User: The target is the bacterial prophage CP4-57 regulatory protein AlpA: MVTPILRLPAVKADSGYSRSTIYLRIDQRLWTKPVKLGARSVGWPANEVAALNAARIAGKSNEEIRALVEKLEASRQLAI

The starting nanobody, numbered sequentially along its chain, is: QVQLQESGGGLVQTGGSLRLSCKASGRTFSISTMAWSRQAPGKQREFVASIIWRDGKAYYSGSVKGRFTVSRDNAKETVYLQMNDLKPEDSAVYYCAAYLRDVGEDYIPYTDYWGRGTQVTVSS

Predicted complex (target, then binder):
Amino acid sequence: MVTPILRLPAVKADSGYSRSTIYLRIDQRLWTKPVKLGARSVGWPANEVAALNAARIAGKSNEEIRALVEKLEASRQLAI
Amino acid sequence: QVQLQESGGGLVQTGGSLRLSCKASGRTFSISTMAWSRQAPGKQREFVASIIWRDGKAYYSGSVKGRFTVSRDNAKETVYLQMNDLKPEDSAVYYCAAYLRDVGEDYIPYTDYWGRGTQVTVSS
């Protein structure tokens, strides 16, 4: 709970996107891929959802958002 | 379950062209997206291009748009990166990645596979 991982319902509420839109955007490299939490569950780090929402609110281009997605996913490898 | 082999890297002059290939093998039927990323020494990994496996739609970073083209040959299970008008700042190790989408529950996980990379060096 200290570093929240958001499940899909929370991500839908926070982003305003449907499930299908979120997965379409993942394929387009406009949303980060979910993290596997267990055998039947995935989620997104809350900081990534916040960053992606902020980028959209700021009017960032799709190209800028793709760079952000790569940065966010790469940063997962550096987490301790 | 998926192995990726990059090829086609090398040394090229500024303004030159190079074509990278990435052959996928193994359980490739689950591939959703193939992508190219690059990393120069001391820098963070950078998105270059991606292609949706099923329909061939491609997406590019701003730094390469108009100069690079990603394409696929599904029969050969290969993705290509055509790099034109190369610049010294394009020098990096180029990695191929495959993003597989598991079939299953309402929350669909992805599994990433990465190649070993191929070096591209652009001299002035």

Expert: All structures and binding effects here are computational predictions, with no experimental measurements behind them.

User: What does mutating the binder's Asp102 to Glu do to binding?

Expert: Predicted binding becomes stronger, and this candidate becomes the running best. Neither acidic side chain at this CDR3 position holds a steady contact with the target. Elsewhere, binder Gln44 now rests against target Lys71 and hydrogen-bonds to its backbone, but nothing at the mutated site explains the gain.

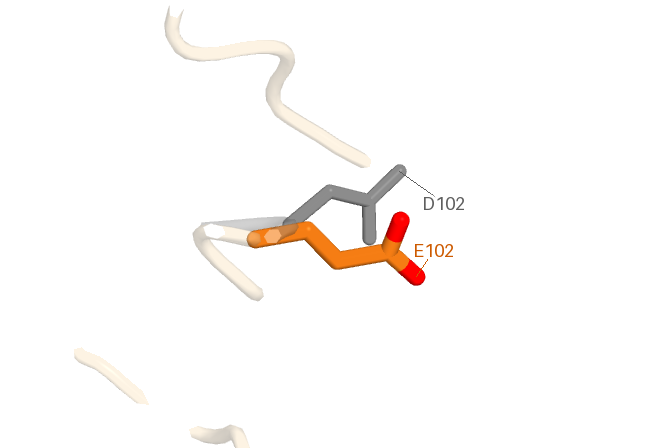
Asp102 to Glu, with the old side chain gray and the new one orange; target residues, otherwise blue, are too distant to be drawn. Each close-up shows one of several predicted models, with close polar atoms joined by dashes; some don't hold up in repeat predictions, and the text doesn't count them.

User: Would Pro109 to Leu make the binder worse or better?

Expert: Better, by prediction, so the mutation is carried forward. Both residues lie against target Lys36, and the neighbouring CDR3 residue Ile108 gains a backbone hydrogen bond to target Tyr23. Removing proline's rigid ring may let the loop settle while leucine preserves the nonpolar contact.

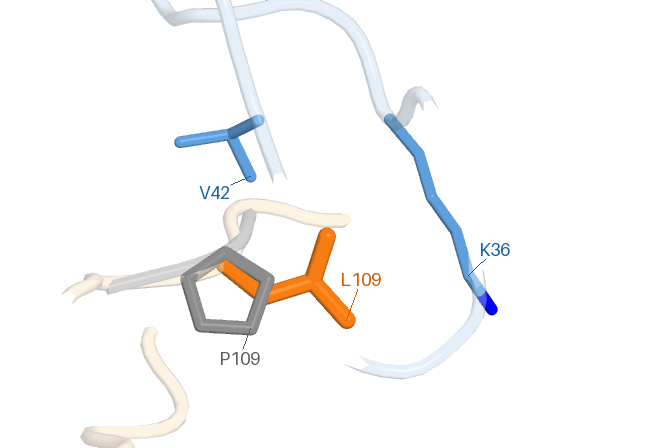
Pro109 to Leu, with target Lys36 and Val42.

User: Tighter or looser binding after Thr33 to Ser?

Expert: Looser in the model, so the running best stands. In CDR1, threonine grazes target Asp27, whereas serine, a methyl group smaller, has no lasting contact. Binder Ile108 also loses its hydrogen bond to target Tyr23, which may contribute.

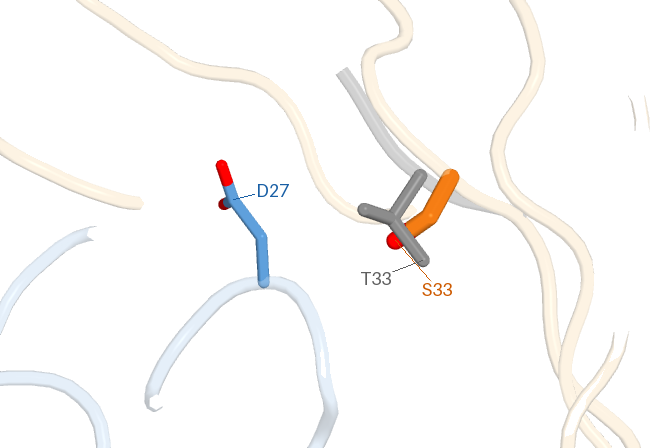
Thr33 to Ser, with target Asp27.

User: Should Tyr59 to Trp go into the affinity-maturation round?

Expert: No; it is predicted to undermine binding severely. Either ring at this CDR2 position sits against target Gln28 and Arg66. However, binder Arg45, Phe47 and Ile52 lose their respective contacts with target Ala74, Arg29 and Asp27, suggesting that the bulkier ring disturbs the wider fit.

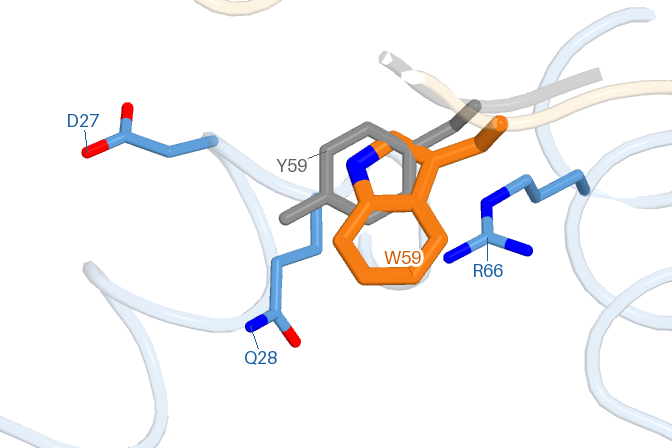
Tyr59 to Trp, with target Asp27, Gln28 and Arg66.

User: What consequence does Ser50 to Ala have for binding?

Expert: Computed binding becomes weaker, so serine stays. This CDR2 residue only brushes target Arg29, with or without its hydroxyl. The changes elsewhere look favorable, including a hydrogen bond from binder Thr33 to the backbone of target Asp27, so the contacts do not explain the decline.

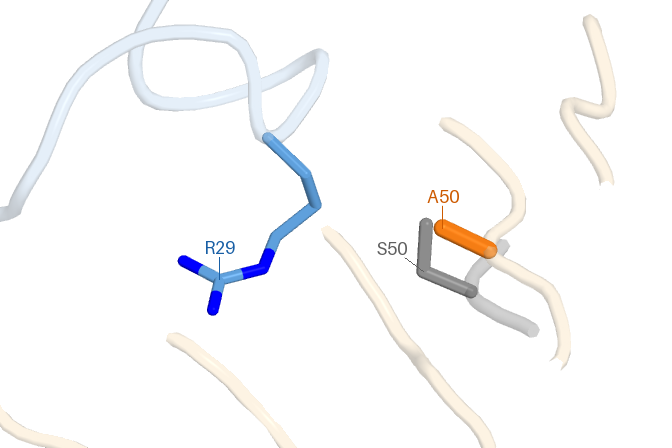
Ser50 to Ala, with target Arg29.

User: Hypothetically, would Tyr59 to Asp make binding worse or better?

Expert: Far worse, according to the prediction, and the candidate is dropped. It has no reliable placement on the target, so its contacts are unknown. Although aspartate could in principle attract target Arg66, it probably cannot replace the broad surface that tyrosine lays against that residue and target Gln28.

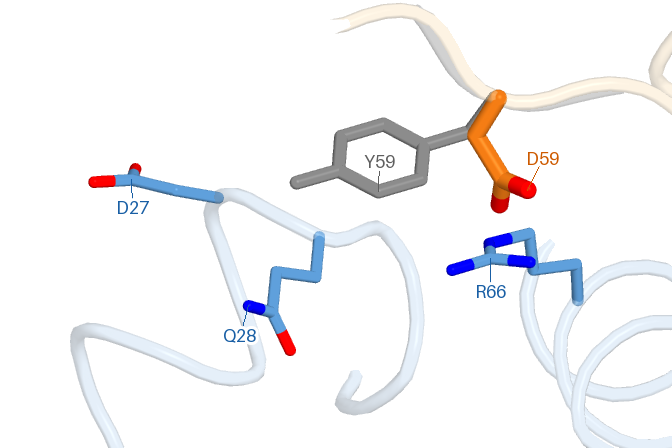
Tyr59 to Asp, laid onto the earlier design's pose, with target Asp27, Gln28 and Arg66.

User: Is binding tighter or looser after Tyr99 to Arg?

Expert: Tighter, as modelled, making this the running best. In CDR3, tyrosine leans on target Arg29 and Lys33. Arginine keeps the Lys33 contact and adds a salt bridge to target Glu73, which plausibly outweighs sitting near those two positive residues. Binder Asp112 also gains packing against target Lys33, while binder Ile52 loses its contact with target Asp27.

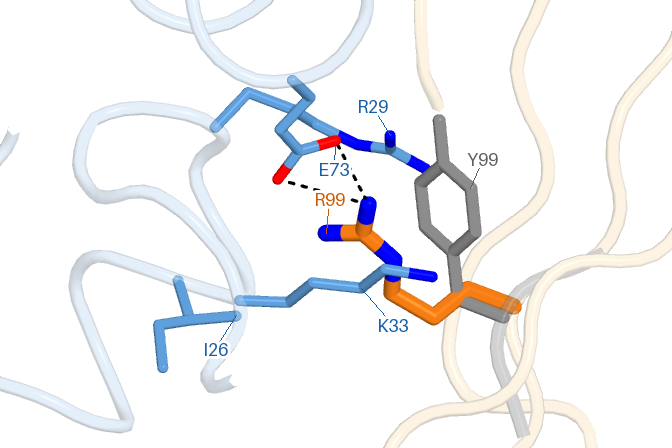
Tyr99 to Arg, with target Ile26, Arg29, Lys33 and Glu73.

User: Does Tyr110 to Arg belong in the affinity-maturation round?

Expert: No; it is expected to weaken binding greatly. This CDR3 tyrosine nestles among target Tyr23, Ile26, Lys33 and Pro34, and the arginine candidate has no dependable bound arrangement. A flexible, positive side chain seems poorly suited to a largely nonpolar patch bordered by lysine.

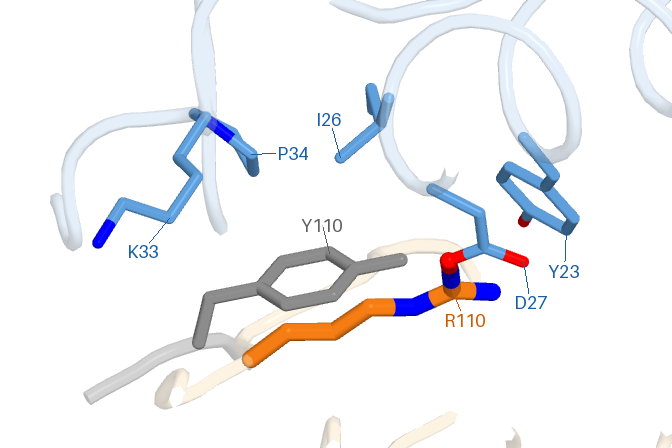
Tyr110 to Arg, with target Tyr23, Ile26, Asp27, Lys33 and Pro34.

User: How does Leu100 to Ile affect binding?

Expert: Predicted binding is essentially unchanged, and the running best keeps leucine. Neither side chain at this CDR3 position engages the target steadily, so moving the branch point probably changes little at the interface.

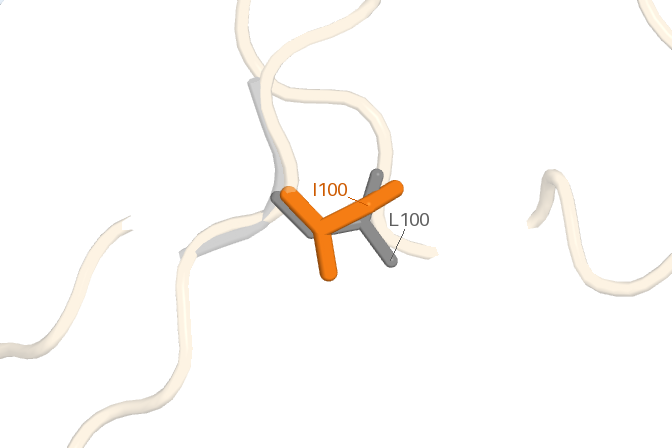
Leu100 to Ile, with no target residue near enough to draw.

User: Would the binder be worse or better with Asp112 to Glu?

Expert: Much worse in the prediction, so aspartate stays. This CDR3 aspartate forms a salt bridge with target Lys33. Glutamate still touches that lysine but loses the bridge, while remaining near the negative target Glu73. Its extra methylene may spoil the pairing geometry. Gains elsewhere, including a salt bridge from binder Arg101 to target Asp27, apparently fail to compensate.

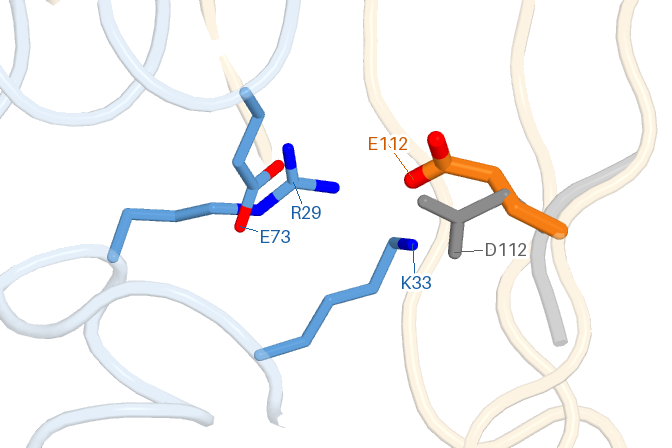
Asp112 to Glu, with target Arg29, Lys33 and Glu73.

User: Tighter or looser after Tyr59 to Thr?

Expert: Modelled binding is far looser, and tyrosine is retained. Threonine loses the contact with target Gln28 and only skims target Arg66, probably because it is too short to cover that surface. Packing also disappears between binder Arg45 and target Ala74, and between binder Asp112 and target Lys33.

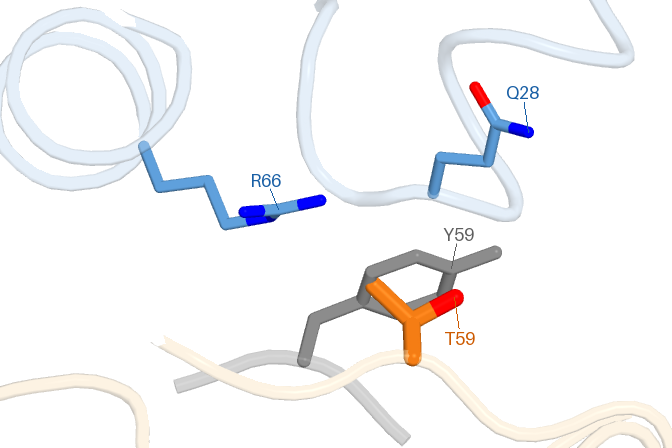
Tyr59 to Thr, with target Gln28 and Arg66.

User: Should affinity maturation include Tyr59 to Ser?

Expert: No; it is predicted to weaken binding. Serine touches target Arg66 and hydrogen-bonds to it, but gives up tyrosine's contact with target Gln28, and binder Arg45 again parts from target Ala74. The hydrogen bond may explain why serine costs less than threonine.

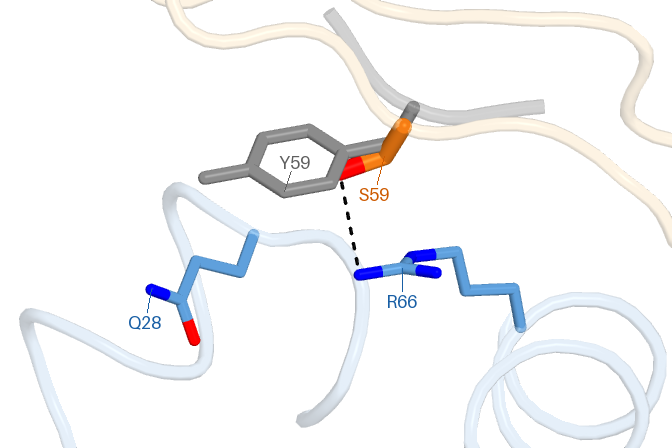
Tyr59 to Ser, with target Gln28 and Arg66.

User: What does Thr33 to Ser do now that the running best carries Arg99?

Expert: Computed binding stays about the same, so threonine remains. Both residues now hydrogen-bond to target Arg29, suggesting that their shared hydroxyl is enough here, and binder Arg99 gains contact with that same arginine. The earlier loss from this mutation shows that an outcome can depend on the surrounding sequence.

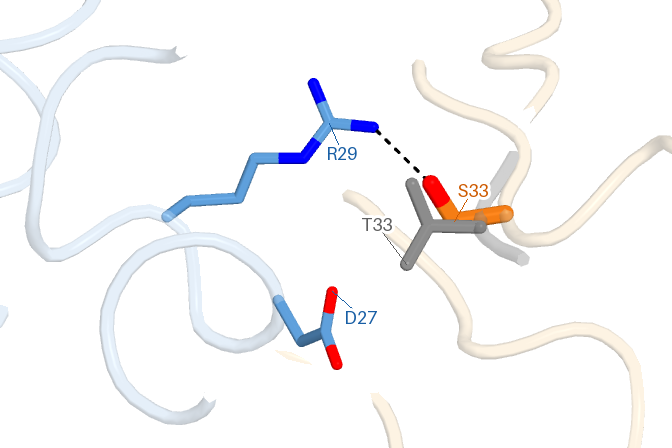
Thr33 to Ser, with target Asp27 and Arg29.

User: Would Arg99 to Trp make binding worse or better?

Expert: Worse, by prediction, so arginine stays. Tryptophan lies against target Arg29 and Lys33, as tyrosine does, and binder Ile52 regains target Asp27. However, the salt bridge to target Glu73 goes, as does the packing of binder Asp112 against target Lys33. Charge pairing appears more valuable here than aromatic surface.

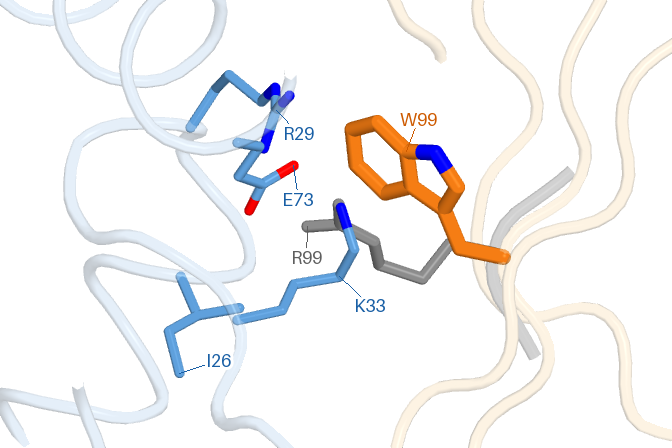
Arg99 to Trp, with target Ile26, Arg29, Lys33 and Glu73.

User: Tighter or looser binding with Asp55 to Gly?

Expert: Neither, really, in the model, and the mutation is not kept. This CDR2 position has no persistent target contact with either residue, which may explain its tolerance. A salt bridge appears between binder Arg101 and target Asp27 without evident benefit.

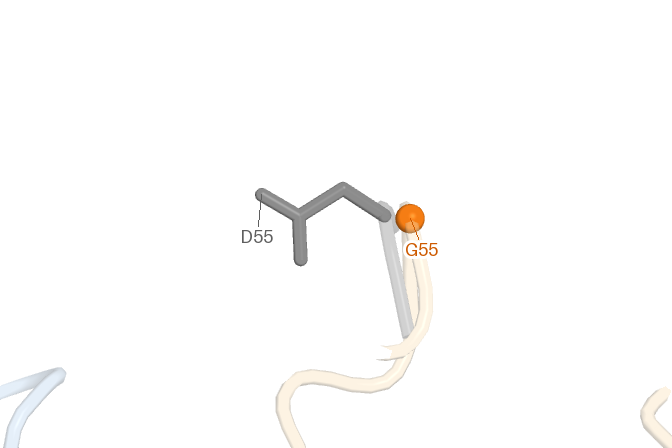
Asp55 to Gly, with no target residue close enough to show.

User: Should Leu109 to Ile go into the affinity-maturation round?

Expert: It is optional; predicted binding seems unaffected, and the running best keeps leucine. Both isomers rest against target Lys36, presumably offering similar nonpolar surface to the hydrocarbon part of its side chain.

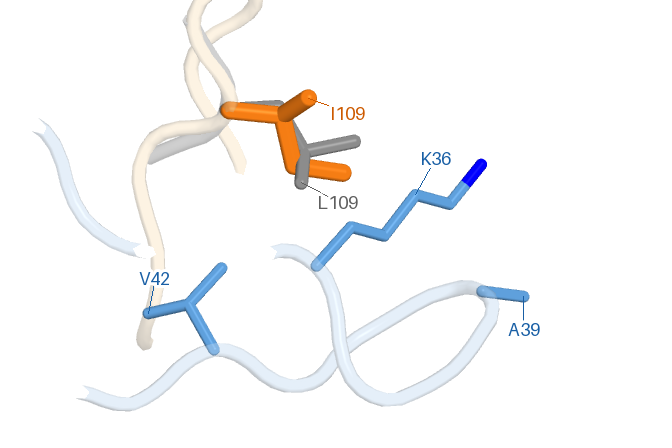
Leu109 to Ile, with target Lys36, Ala39 and Val42.

User: What consequence does Tyr59 to Ile have?

Expert: Predicted binding becomes much weaker, so the candidate is set aside. Isoleucine touches target Gln28 and Arg66, as tyrosine does, so the contacts alone do not explain the loss. A flat ring with a hydroxyl may suit these polar, planar groups better than a branched hydrocarbon.

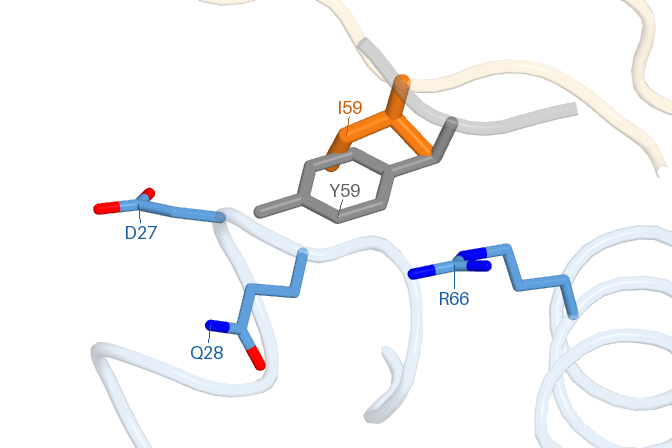
Tyr59 to Ile, with target Asp27, Gln28 and Arg66.

User: Which candidate is best overall?

Expert: The one combining Asp102 to Glu, Pro109 to Leu and Tyr99 to Arg. It is predicted to bind far better than the starting nanobody, with moderate confidence in its modelled interface.

Its sequence is: QVQLQESGGGLVQTGGSLRLSCKASGRTFSISTMAWSRQAPGKQREFVASIIWRDGKAYYSGSVKGRFTVSRDNAKETVYLQMNDLKPEDSAVYYCAARLREVGEDYILYTDYWGRGTQVTVSS

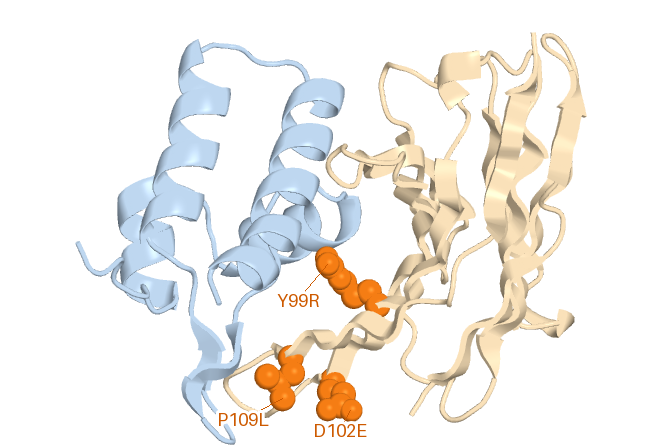
The whole final complex, with the target pale blue, the binder pale orange and the side chains that differ from the start as orange spheres.

User: What does this target want from a binder?

Expert: The predictions favor tyrosine at binder position 59, against target Gln28 and Arg66, and at 110, against target Tyr23, Ile26, Lys33 and Pro34. They also favor well-placed charges, with binder Arg99 reaching target Glu73 and the short binder Asp112 pairing with target Lys33. Leucine or isoleucine suits binder position 109, beside target Lys36, while binder Glu102 and Ser50 are preferred for unclear reasons.

The framework also carries part of the modelled interface, though no mutation tests it: binder Ser37, Arg45 and Phe47 gather around target Glu70, and binder Lys65 pairs with target Glu63.

Within the binder, the predictions argue against smaller or bulkier replacements for Tyr59, arginine at 110, a longer acid at 112, and trading the salt bridge at 99 for an aromatic ring.